Reading Binding Changes at an Antibody Interface on Ribosomal Protein L9

The target was 50S ribosomal protein L9 from Mycoplasmatota, possibly one domain of it: MKKLKSEIDGKKVTLGIQIGQDGKLFGAVTTKQIVEAFEQVHHILIDKKKVELSSDINSVGIYTATVQLHKDIKAQFEVHIIEK
The starting antibody, given as its heavy and light variable domains: VH: EVQLQESGPSLVKPSQTLSLTCSVTGDSISSKEASWIRKFPGNKLEYMGYIIANGSTYYHPSLKSRISITRDTSKNQHYLQLSSVTTEDTATYYCANVFLEYWGEGTLVTVSA VL: DIVLTQSPATLSVTPGDSVSLSCRASQSVSDYLHWYQQKSHESPRLLIKYASTLHSGIPSRFSGSGSGTDFTLSINSVETEDFGMYFCQQSFDYPYTFGGGTKLEIK

The predicted pose of the binder on its target:
Amino acid sequence: MKKLKSEIDGKKVTLGIQIGQDGKLFGAVTTKQIVEAFEQVHHILIDKKKVELSSDINSVGIYTATVQLHKDIKAQFEVHIIEK
Amino acid sequence: EVQLQESGPSLVKPSQTLSLTCSVTGDSISSKEASWIRKFPGNKLEYMGYIIANGSTYYHPSLKSRISITRDTSKNQHYLQLSSVTTEDTATYYCANVFLEYWGEGTLVTVSA
Amino acid sequence: DIVLTQSPATLSVTPGDSVSLSCRASQSVSDYLHWYQQKSHESPRLLIKYASTLHSGIPSRFSGSGSGTDFTLSINSVETEDFGMYFCQQSFDYPYTFGGGTKLEIK
Repeated sequence: MKKLKSEIDGKKVTLGIQIGQDGKLFGAVTTKQIVEAFEQVHHILIDKKKVELSSDINSVGIYTATVQLHKDIKAQFEVHIIEK
Repeated sequence: EVQLQESGPSLVKPSQTLSLTCSVTGDSISSKEASWIRKFPGNKLEYMGYIIANGSTYYHPSLKSRISITRDTSKNQHYLQLSSVTTEDTATYYCANVFLEYWGEGTLVTVSA
Repeated sequence: DIVLTQSPATLSVTPGDSVSLSCRASQSVSDYLHWYQQKSHESPRLLIKYASTLHSGIPSRFSGSGSGTDFTLSINSVETEDFGMYFCQQSFDYPYTFGGGTKLEIK
């Protein structure tokens, strides 16, 4: 688990999301979308049930995701939300 | 439309602290997140670092002992401080959003005795 | 740090010519490669994001291609307003890095 932490820490994933005219996202950004994008870019499997976000994703920007790998082991990566 | 504008002194003496302000209009997320970039004489660009919405910062490793990026979201301003400057810190300084899509006009800072 | 190598350093052309500018990364950056134009006394202007996506408001004569380590910016039928510096920039890993630039100048 400590090796997996080092492979995840500091990584990023980018999701292009459609936004409305008011600048708000259409639909929710799900942990499933996040982990699928992370696997596609980094080839690392992450359990979506172990992922928590620093805040609700309601606009473009950079968010932090935390992965609970083990009781005492967490990893962090960035989620970049851009306009599709 | 997002607009960013750098301000601060254009001349700084060696060993002093360079302090710049980035004023943001037209986007509430750009008041919370920003990047700083500088361009040296000779067209070399360097990404200096960012601050993101939760207050976390990233700093270029070569600058991390001297740099501070902060913000005041109530004023829609971001701040760059670079301590212990030398003539090698002479550059045009830009603020931008974190995705580097919108850049300020830039401000030339000359470090000279 | 990921090094981006741009070639050629200078490209002299006549308006109406079509050109290609190269950017090569020292390691894969996937499609996290972006192209900027910077004219004298102006700030950088984003042209292409994520290797091939044209940024809003940029003329369609600009296009980008490539992935991984080899990237190309193409300008179809150069116009007089296109002369200036062109930079590639990677956002795959920190620190973000820029290429050394290609100067596009009138022949």

Residues marked H: or L: belonged to the antibody's heavy or light chain, numbered sequentially along each chain, and unmarked residues belonged to the target. The structures were predicted, and every verdict on binding was computed from them; nothing was measured.

The site was largely a strand surface. The heavy chain covered its greasy part: H:Ile29 lay on Val60, H:Ile52 and H:Val98 on Ile62, and H:Phe99 across Gly61, Ile62, His80, Ile81 and Ile82. H:Glu33 and H:Tyr50 added hydrogen bonds to the backbone of Ile62 and to Glu78. The light chain covered a more polar part around Lys12, Thr14, His42 and Glu78. Each mutant below was compared with the reference, meaning the best design so far.

The first mutant carried L:tyrosine 50 to serine. In the reference, L:Tyr50 packed against Thr14 and Ile82. What the replacement was predicted to do to binding was weaken it, by a wide margin, so the reference stayed. The mutant had no reliably predicted placement. Serine is probably too small to replace the ring's contacts.

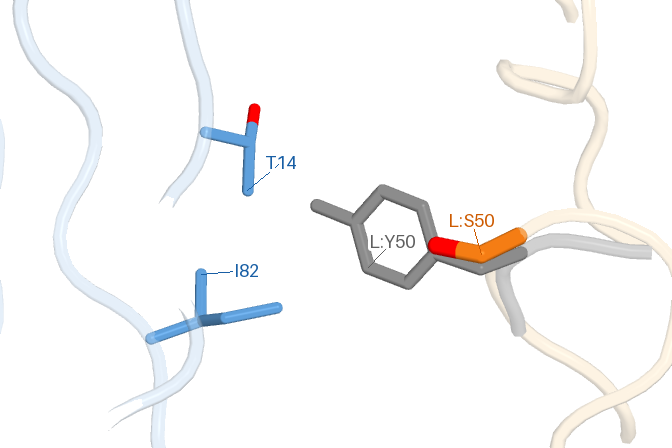
L:tyrosine 50 to serine, laid onto the earlier design's pose, with the old side chain gray, the new one orange and the target's Thr14 and Ile82 blue. Only one of the repeated predictions is pictured each time, with dashes for its possible hydrogen bonds; a bond that most other predictions lack is treated as absent in the text.

The second mutant combined L:phenylalanine 92 to tyrosine with L:tyrosine 94 to lysine. L:Phe92 had packed on His42 and hydrogen-bonded to Lys12 through its backbone; L:Tyr94 had packed on Lys12 and Glu78 and hydrogen-bonded to Glu78. Versus the reference, the double mutant was probably the stronger binder, and it became the new reference. L:Lys94 formed a salt bridge with Glu78, while L:Tyr92 held no steady contact. The opposite charges plausibly helped, but the pair was not separated.

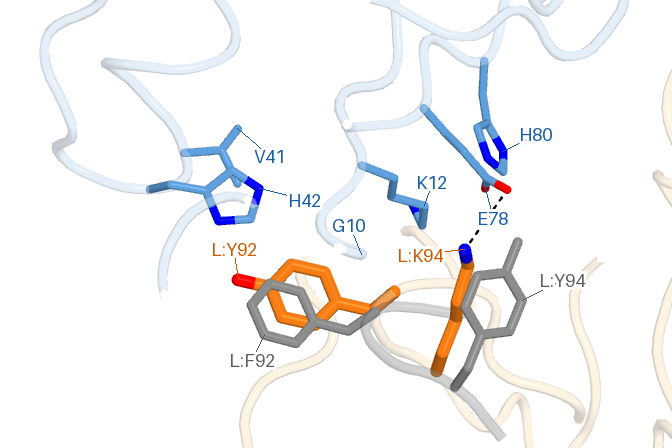
L:phenylalanine 92 to tyrosine and L:tyrosine 94 to lysine, near Gly10, Lys12, Val41, His42, Glu78 and His80.

Next came L:tyrosine 32 to isoleucine, at a position where the tyrosine packed on Thr14. Versus the reference, isoleucine was predicted to bind worse, and it was not kept. It only grazed Lys12. The likely loss was the tyrosine's larger, aromatic surface.

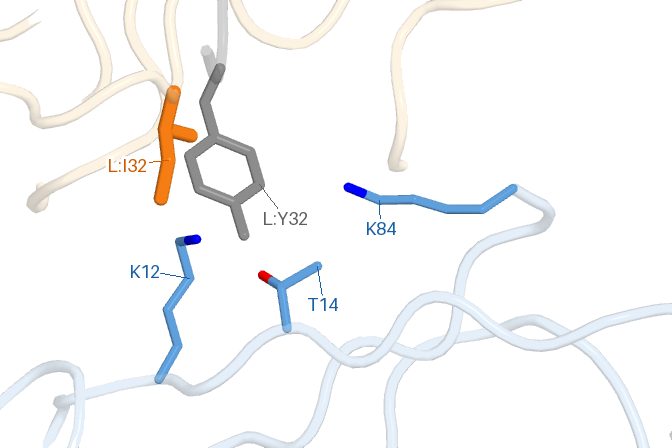
L:tyrosine 32 to isoleucine, near Lys12, Thr14 and Lys84.

The fourth mutant carried H:serine 56 to histidine; the serine had made no steady contact. What this did to predicted binding was leave it about as it was, and the reference was retained. Histidine packed on Thr64 and Glu78 and hydrogen-bonded to Glu78. L:Tyr32 also gained packing on Lys84, and L:Tyr92 a backbone hydrogen bond to Lys12, but H:Glu33 lost its packing on Gly61. Perhaps the gains and the loss roughly balanced.

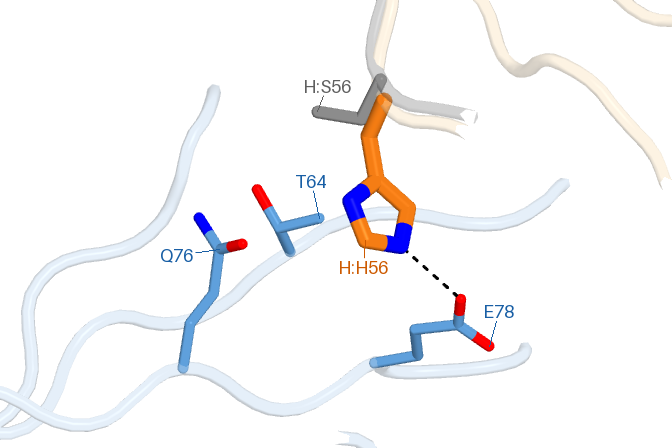
H:serine 56 to histidine, near Thr64, Gln76 and Glu78.

The fifth mutant paired H:tyrosine 50 to tryptophan with L:tyrosine 32 to tryptophan. H:Tyr50 had packed on Ile62 and Glu78 and hydrogen-bonded to Glu78; L:Tyr32 had packed on Thr14. Versus the reference, the double mutant was probably the weaker binder, and it was set aside. H:Trp50 kept the packing but not the hydrogen bond. L:Trp32 reached Lys12, Thr14 and His80, L:Tyr92 gained a backbone hydrogen bond to Lys12, and the whole pose shifted. The lost hydrogen bond may have mattered, but neither replacement can be blamed alone.

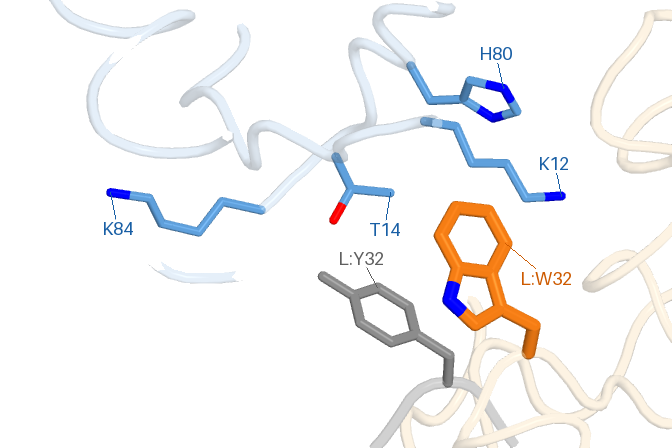
L:tyrosine 32 to tryptophan, near Lys12, Thr14, His80 and Lys84.

The sixth mutant carried L:tyrosine 92 to glutamine, where the tyrosine had no steady contact. Versus the reference, glutamine was predicted to bind about equally well, and it was not carried forward. Its backbone hydrogen-bonded to Lys12. Since a backbone makes that bond, the side chain may have mattered little here.

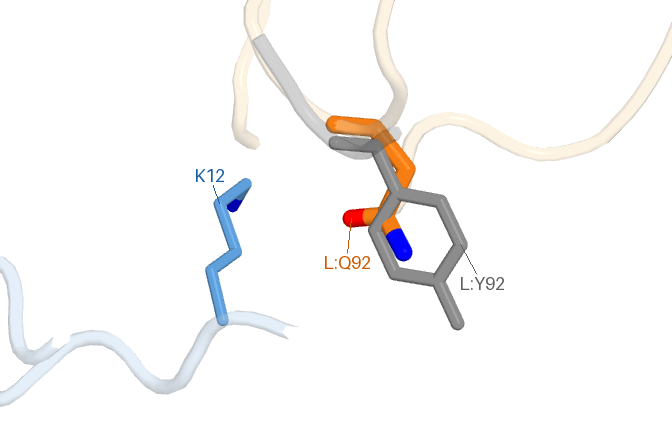
L:tyrosine 92 to glutamine, near Lys12.

The seventh mutant returned to the residue packed on Thr14, with L:tyrosine 32 to arginine. What it was predicted to do to binding was weaken it severely, so the reference stood. No reliable placement emerged. Arginine's positive charge probably sat poorly in a region containing lysines.

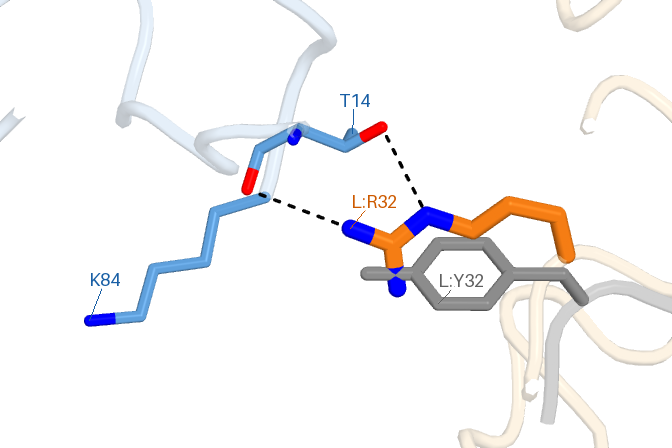
L:tyrosine 32 to arginine, near Thr14 and Lys84.

The eighth mutant joined H:valine 98 to alanine with L:tyrosine 92 to arginine. H:Val98 had packed on Ile62; L:Tyr92 had made no steady contact. Versus the reference, this mutant was probably a much weaker binder, and it was dropped. Neither new residue could be placed with confidence. Alanine offers less greasy surface and arginine adds positive charge near Lys12, but the two effects cannot be told apart.

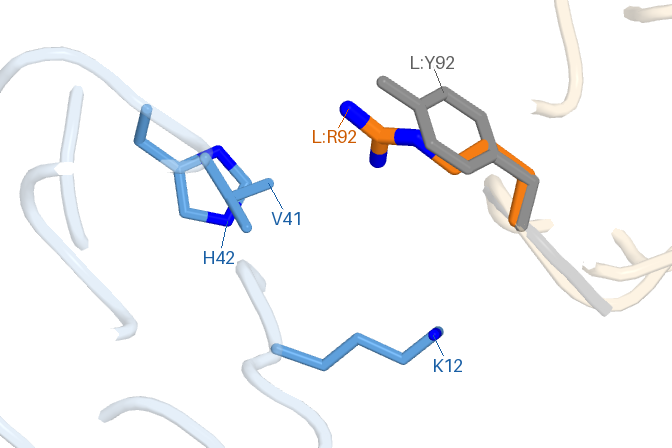
L:tyrosine 92 to arginine, laid onto the earlier design's pose, near Lys12, Val41 and His42.

The ninth mutant carried L:aspartate 31 to tyrosine. The aspartate had no steady contact with the target. Versus the reference, tyrosine was predicted to bind worse, and the reference stayed. Tyrosine made no steady contact either, so the contacts do not explain the result.

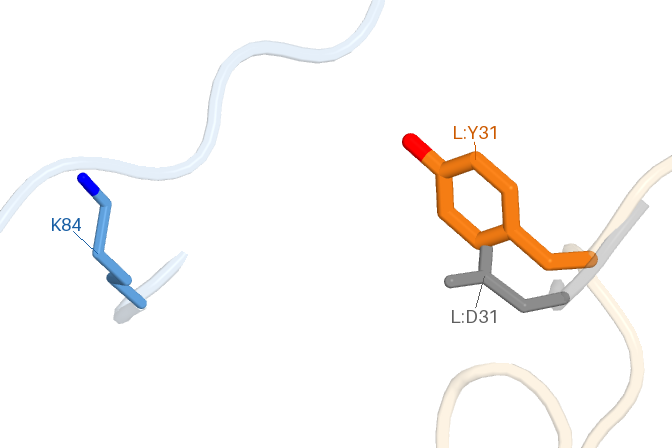
L:aspartate 31 to tyrosine, near Lys84.

The tenth mutant combined L:threonine 53 to glycine with L:lysine 94 to histidine. L:Thr53 had touched nothing steadily; L:Lys94 held the salt bridge with Glu78. What the pair was predicted to do to binding was weaken it greatly, and it was rejected. No confident placement remained. Histidine is less reliably charged than lysine, which may have cost the salt bridge, though the glycine could have contributed.

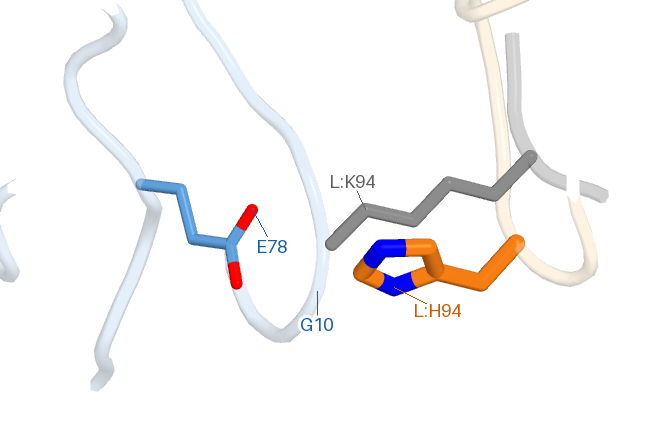
L:lysine 94 to histidine, near Gly10 and Glu78.

The eleventh mutant carried H:isoleucine 52 to valine, where the isoleucine packed on Ile62. Versus the reference, the valine mutant was probably the stronger binder, and it became the new reference. Valine still packed on Ile62, and H:Ile29 now packed on Val60. The slightly smaller side chain may have let its neighbors settle better.

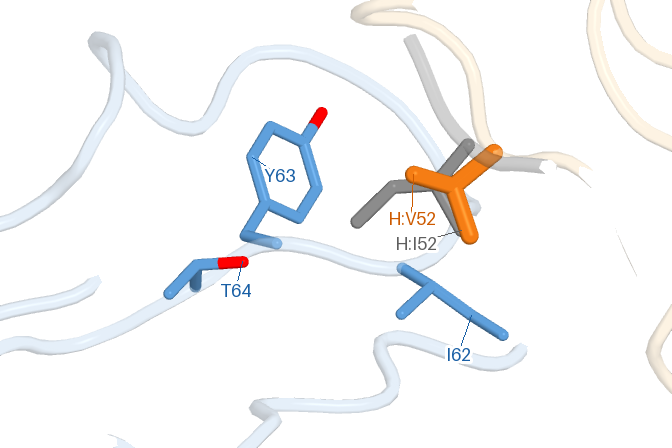
H:isoleucine 52 to valine, near Ile62, Tyr63 and Thr64.

The twelfth mutant paired L:serine 91 to glycine with L:aspartate 93 to serine. L:Ser91 had hydrogen-bonded to Lys12, and L:Asp93 had lightly touched Lys11. Versus the reference, the pair was predicted to bind far worse, and the reference stayed. No trustworthy placement was left. Losing a negative charge beside lysines may have hurt, but the glycine is an equally open suspect.

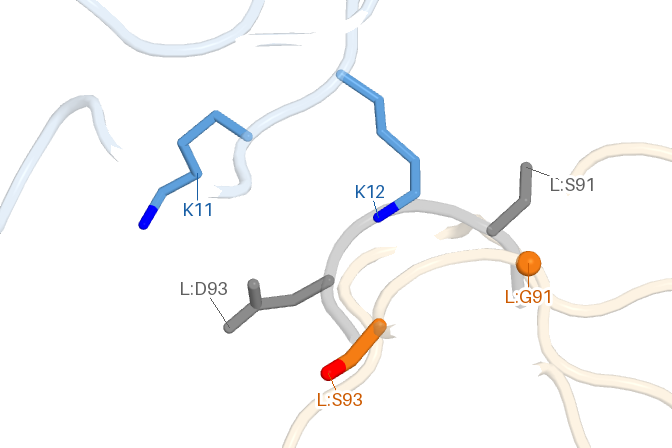
L:serine 91 to glycine and L:aspartate 93 to serine, near Lys11 and Lys12.

The thirteenth mutant carried L:tyrosine 96 to aspartate. The tyrosine had made only slight contact with Lys12, Glu78 and His80. What the replacement was predicted to do to binding was strengthen it, and this mutant became the reference. Aspartate formed a salt bridge with Lys12, a natural pairing of opposite charges. L:Tyr92 gained packing on Lys11 and a backbone-to-backbone hydrogen bond with Lys12, and L:Asp93 packed on Lys11. In exchange, L:Tyr32 lost packing on Lys12 and L:Ser91 its hydrogen bond there.

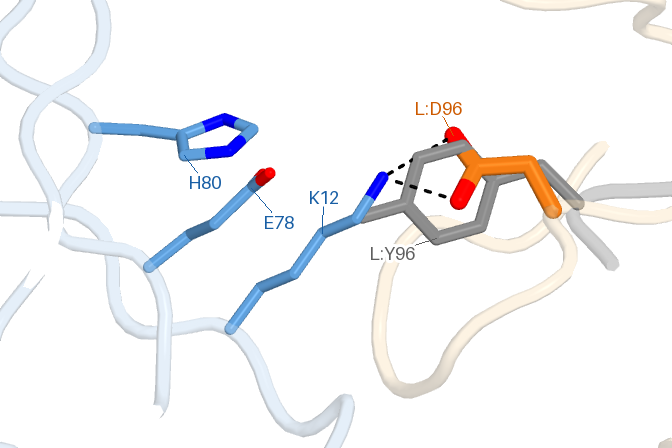
L:tyrosine 96 to aspartate, near Lys12, Glu78 and His80.

The fourteenth mutant combined L:tyrosine 32 to serine with L:tyrosine 92 to leucine. L:Tyr32 now packed on Val13, Thr14 and Val41 and hydrogen-bonded to the backbone of Thr14. L:Tyr92 packed on Lys11, Val41 and His42, with hydrogen bonds to Lys12 and His42. Versus the reference, the double mutant was probably a far weaker binder, and it was discarded. L:Ser32 had no steady contact, L:Leu92 kept only His42, and L:Lys94 lost a backbone hydrogen bond with Gly10. Both tyrosines gave up ring and hydroxyl, so the loss is shared.

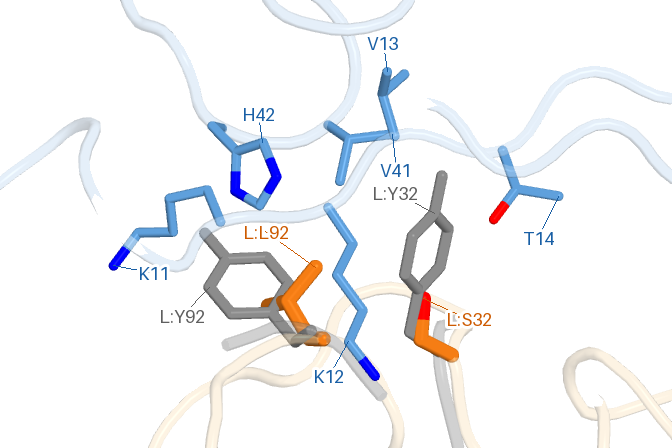
L:tyrosine 32 to serine and L:tyrosine 92 to leucine, near Lys11, Lys12, Val13, Thr14, Val41 and His42.

The fifteenth mutant carried H:phenylalanine 99 to leucine. The phenylalanine packed on Gly61, Ile62, His80 and Ile82. Versus the reference, leucine was predicted to bind worse, and it was not adopted. It only brushed His80 and Ile82, and H:Tyr50 lost its packing on Ile62. Leucine is greasy too, but it probably covers less surface than the aromatic ring.

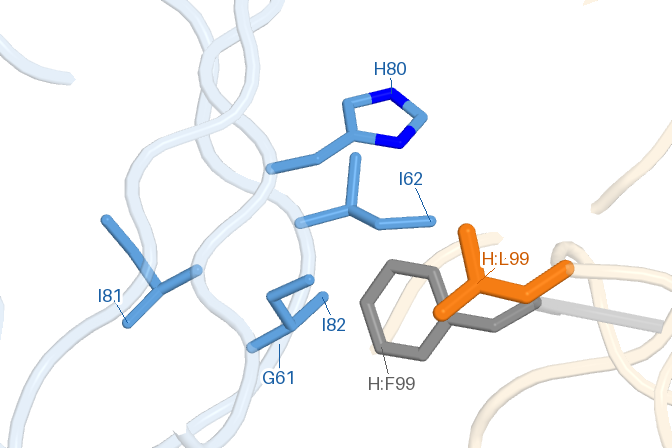
H:phenylalanine 99 to leucine, near Gly61, Ile62, His80, Ile81 and Ile82.

The best design overall was therefore the thirteenth mutant, predicted to bind far better than the starting antibody. It carried H:Val52, L:Tyr92, L:Lys94 and L:Asp96: VH: EVQLQESGPSLVKPSQTLSLTCSVTGDSISSKEASWIRKFPGNKLEYMGYIVANGSTYYHPSLKSRISITRDTSKNQHYLQLSSVTTEDTATYYCANVFLEYWGEGTLVTVSA VL: DIVLTQSPATLSVTPGDSVSLSCRASQSVSDYLHWYQQKSHESPRLLIKYASTLHSGIPSRFSGSGSGTDFTLSINSVETEDFGMYFCQQSYDKPDTFGGGTKLEIK

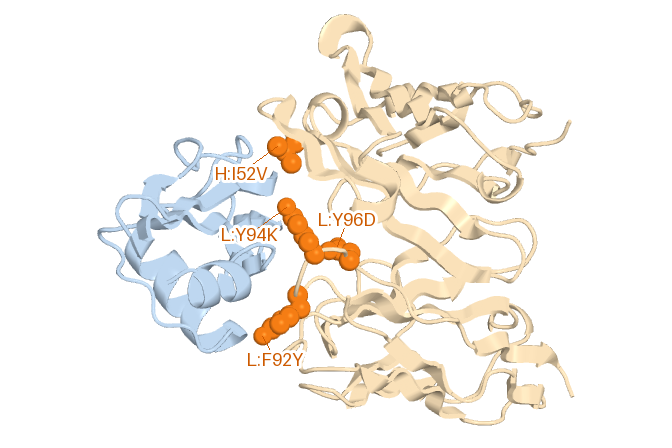
The whole final complex, target pale blue and binder pale orange, with the side chains that differ from the start as orange spheres.

What did the predictions favor against this target? On the greasy strand surface, they favored an aromatic ring at H:99 and a compact branched side chain at H:52. H:Val98 also packed there, though alanine was tried only alongside another change. Around Thr14, they favored tyrosine at L:50 and L:32: serine failed at the first, and isoleucine and arginine failed alone at the second. Around the charged residues, they favored aspartate at L:96 to meet Lys12 and, less certainly because its changes came in pairs, lysine at L:94 to meet Glu78. L:92 tolerated glutamine in an earlier reference, but its tyrosine made many more contacts once L:Asp96 was present. The predictions advised against shrinking the central aromatics, placing arginine at L:32, or replacing L:Asp31, even though that last residue showed no steady contact.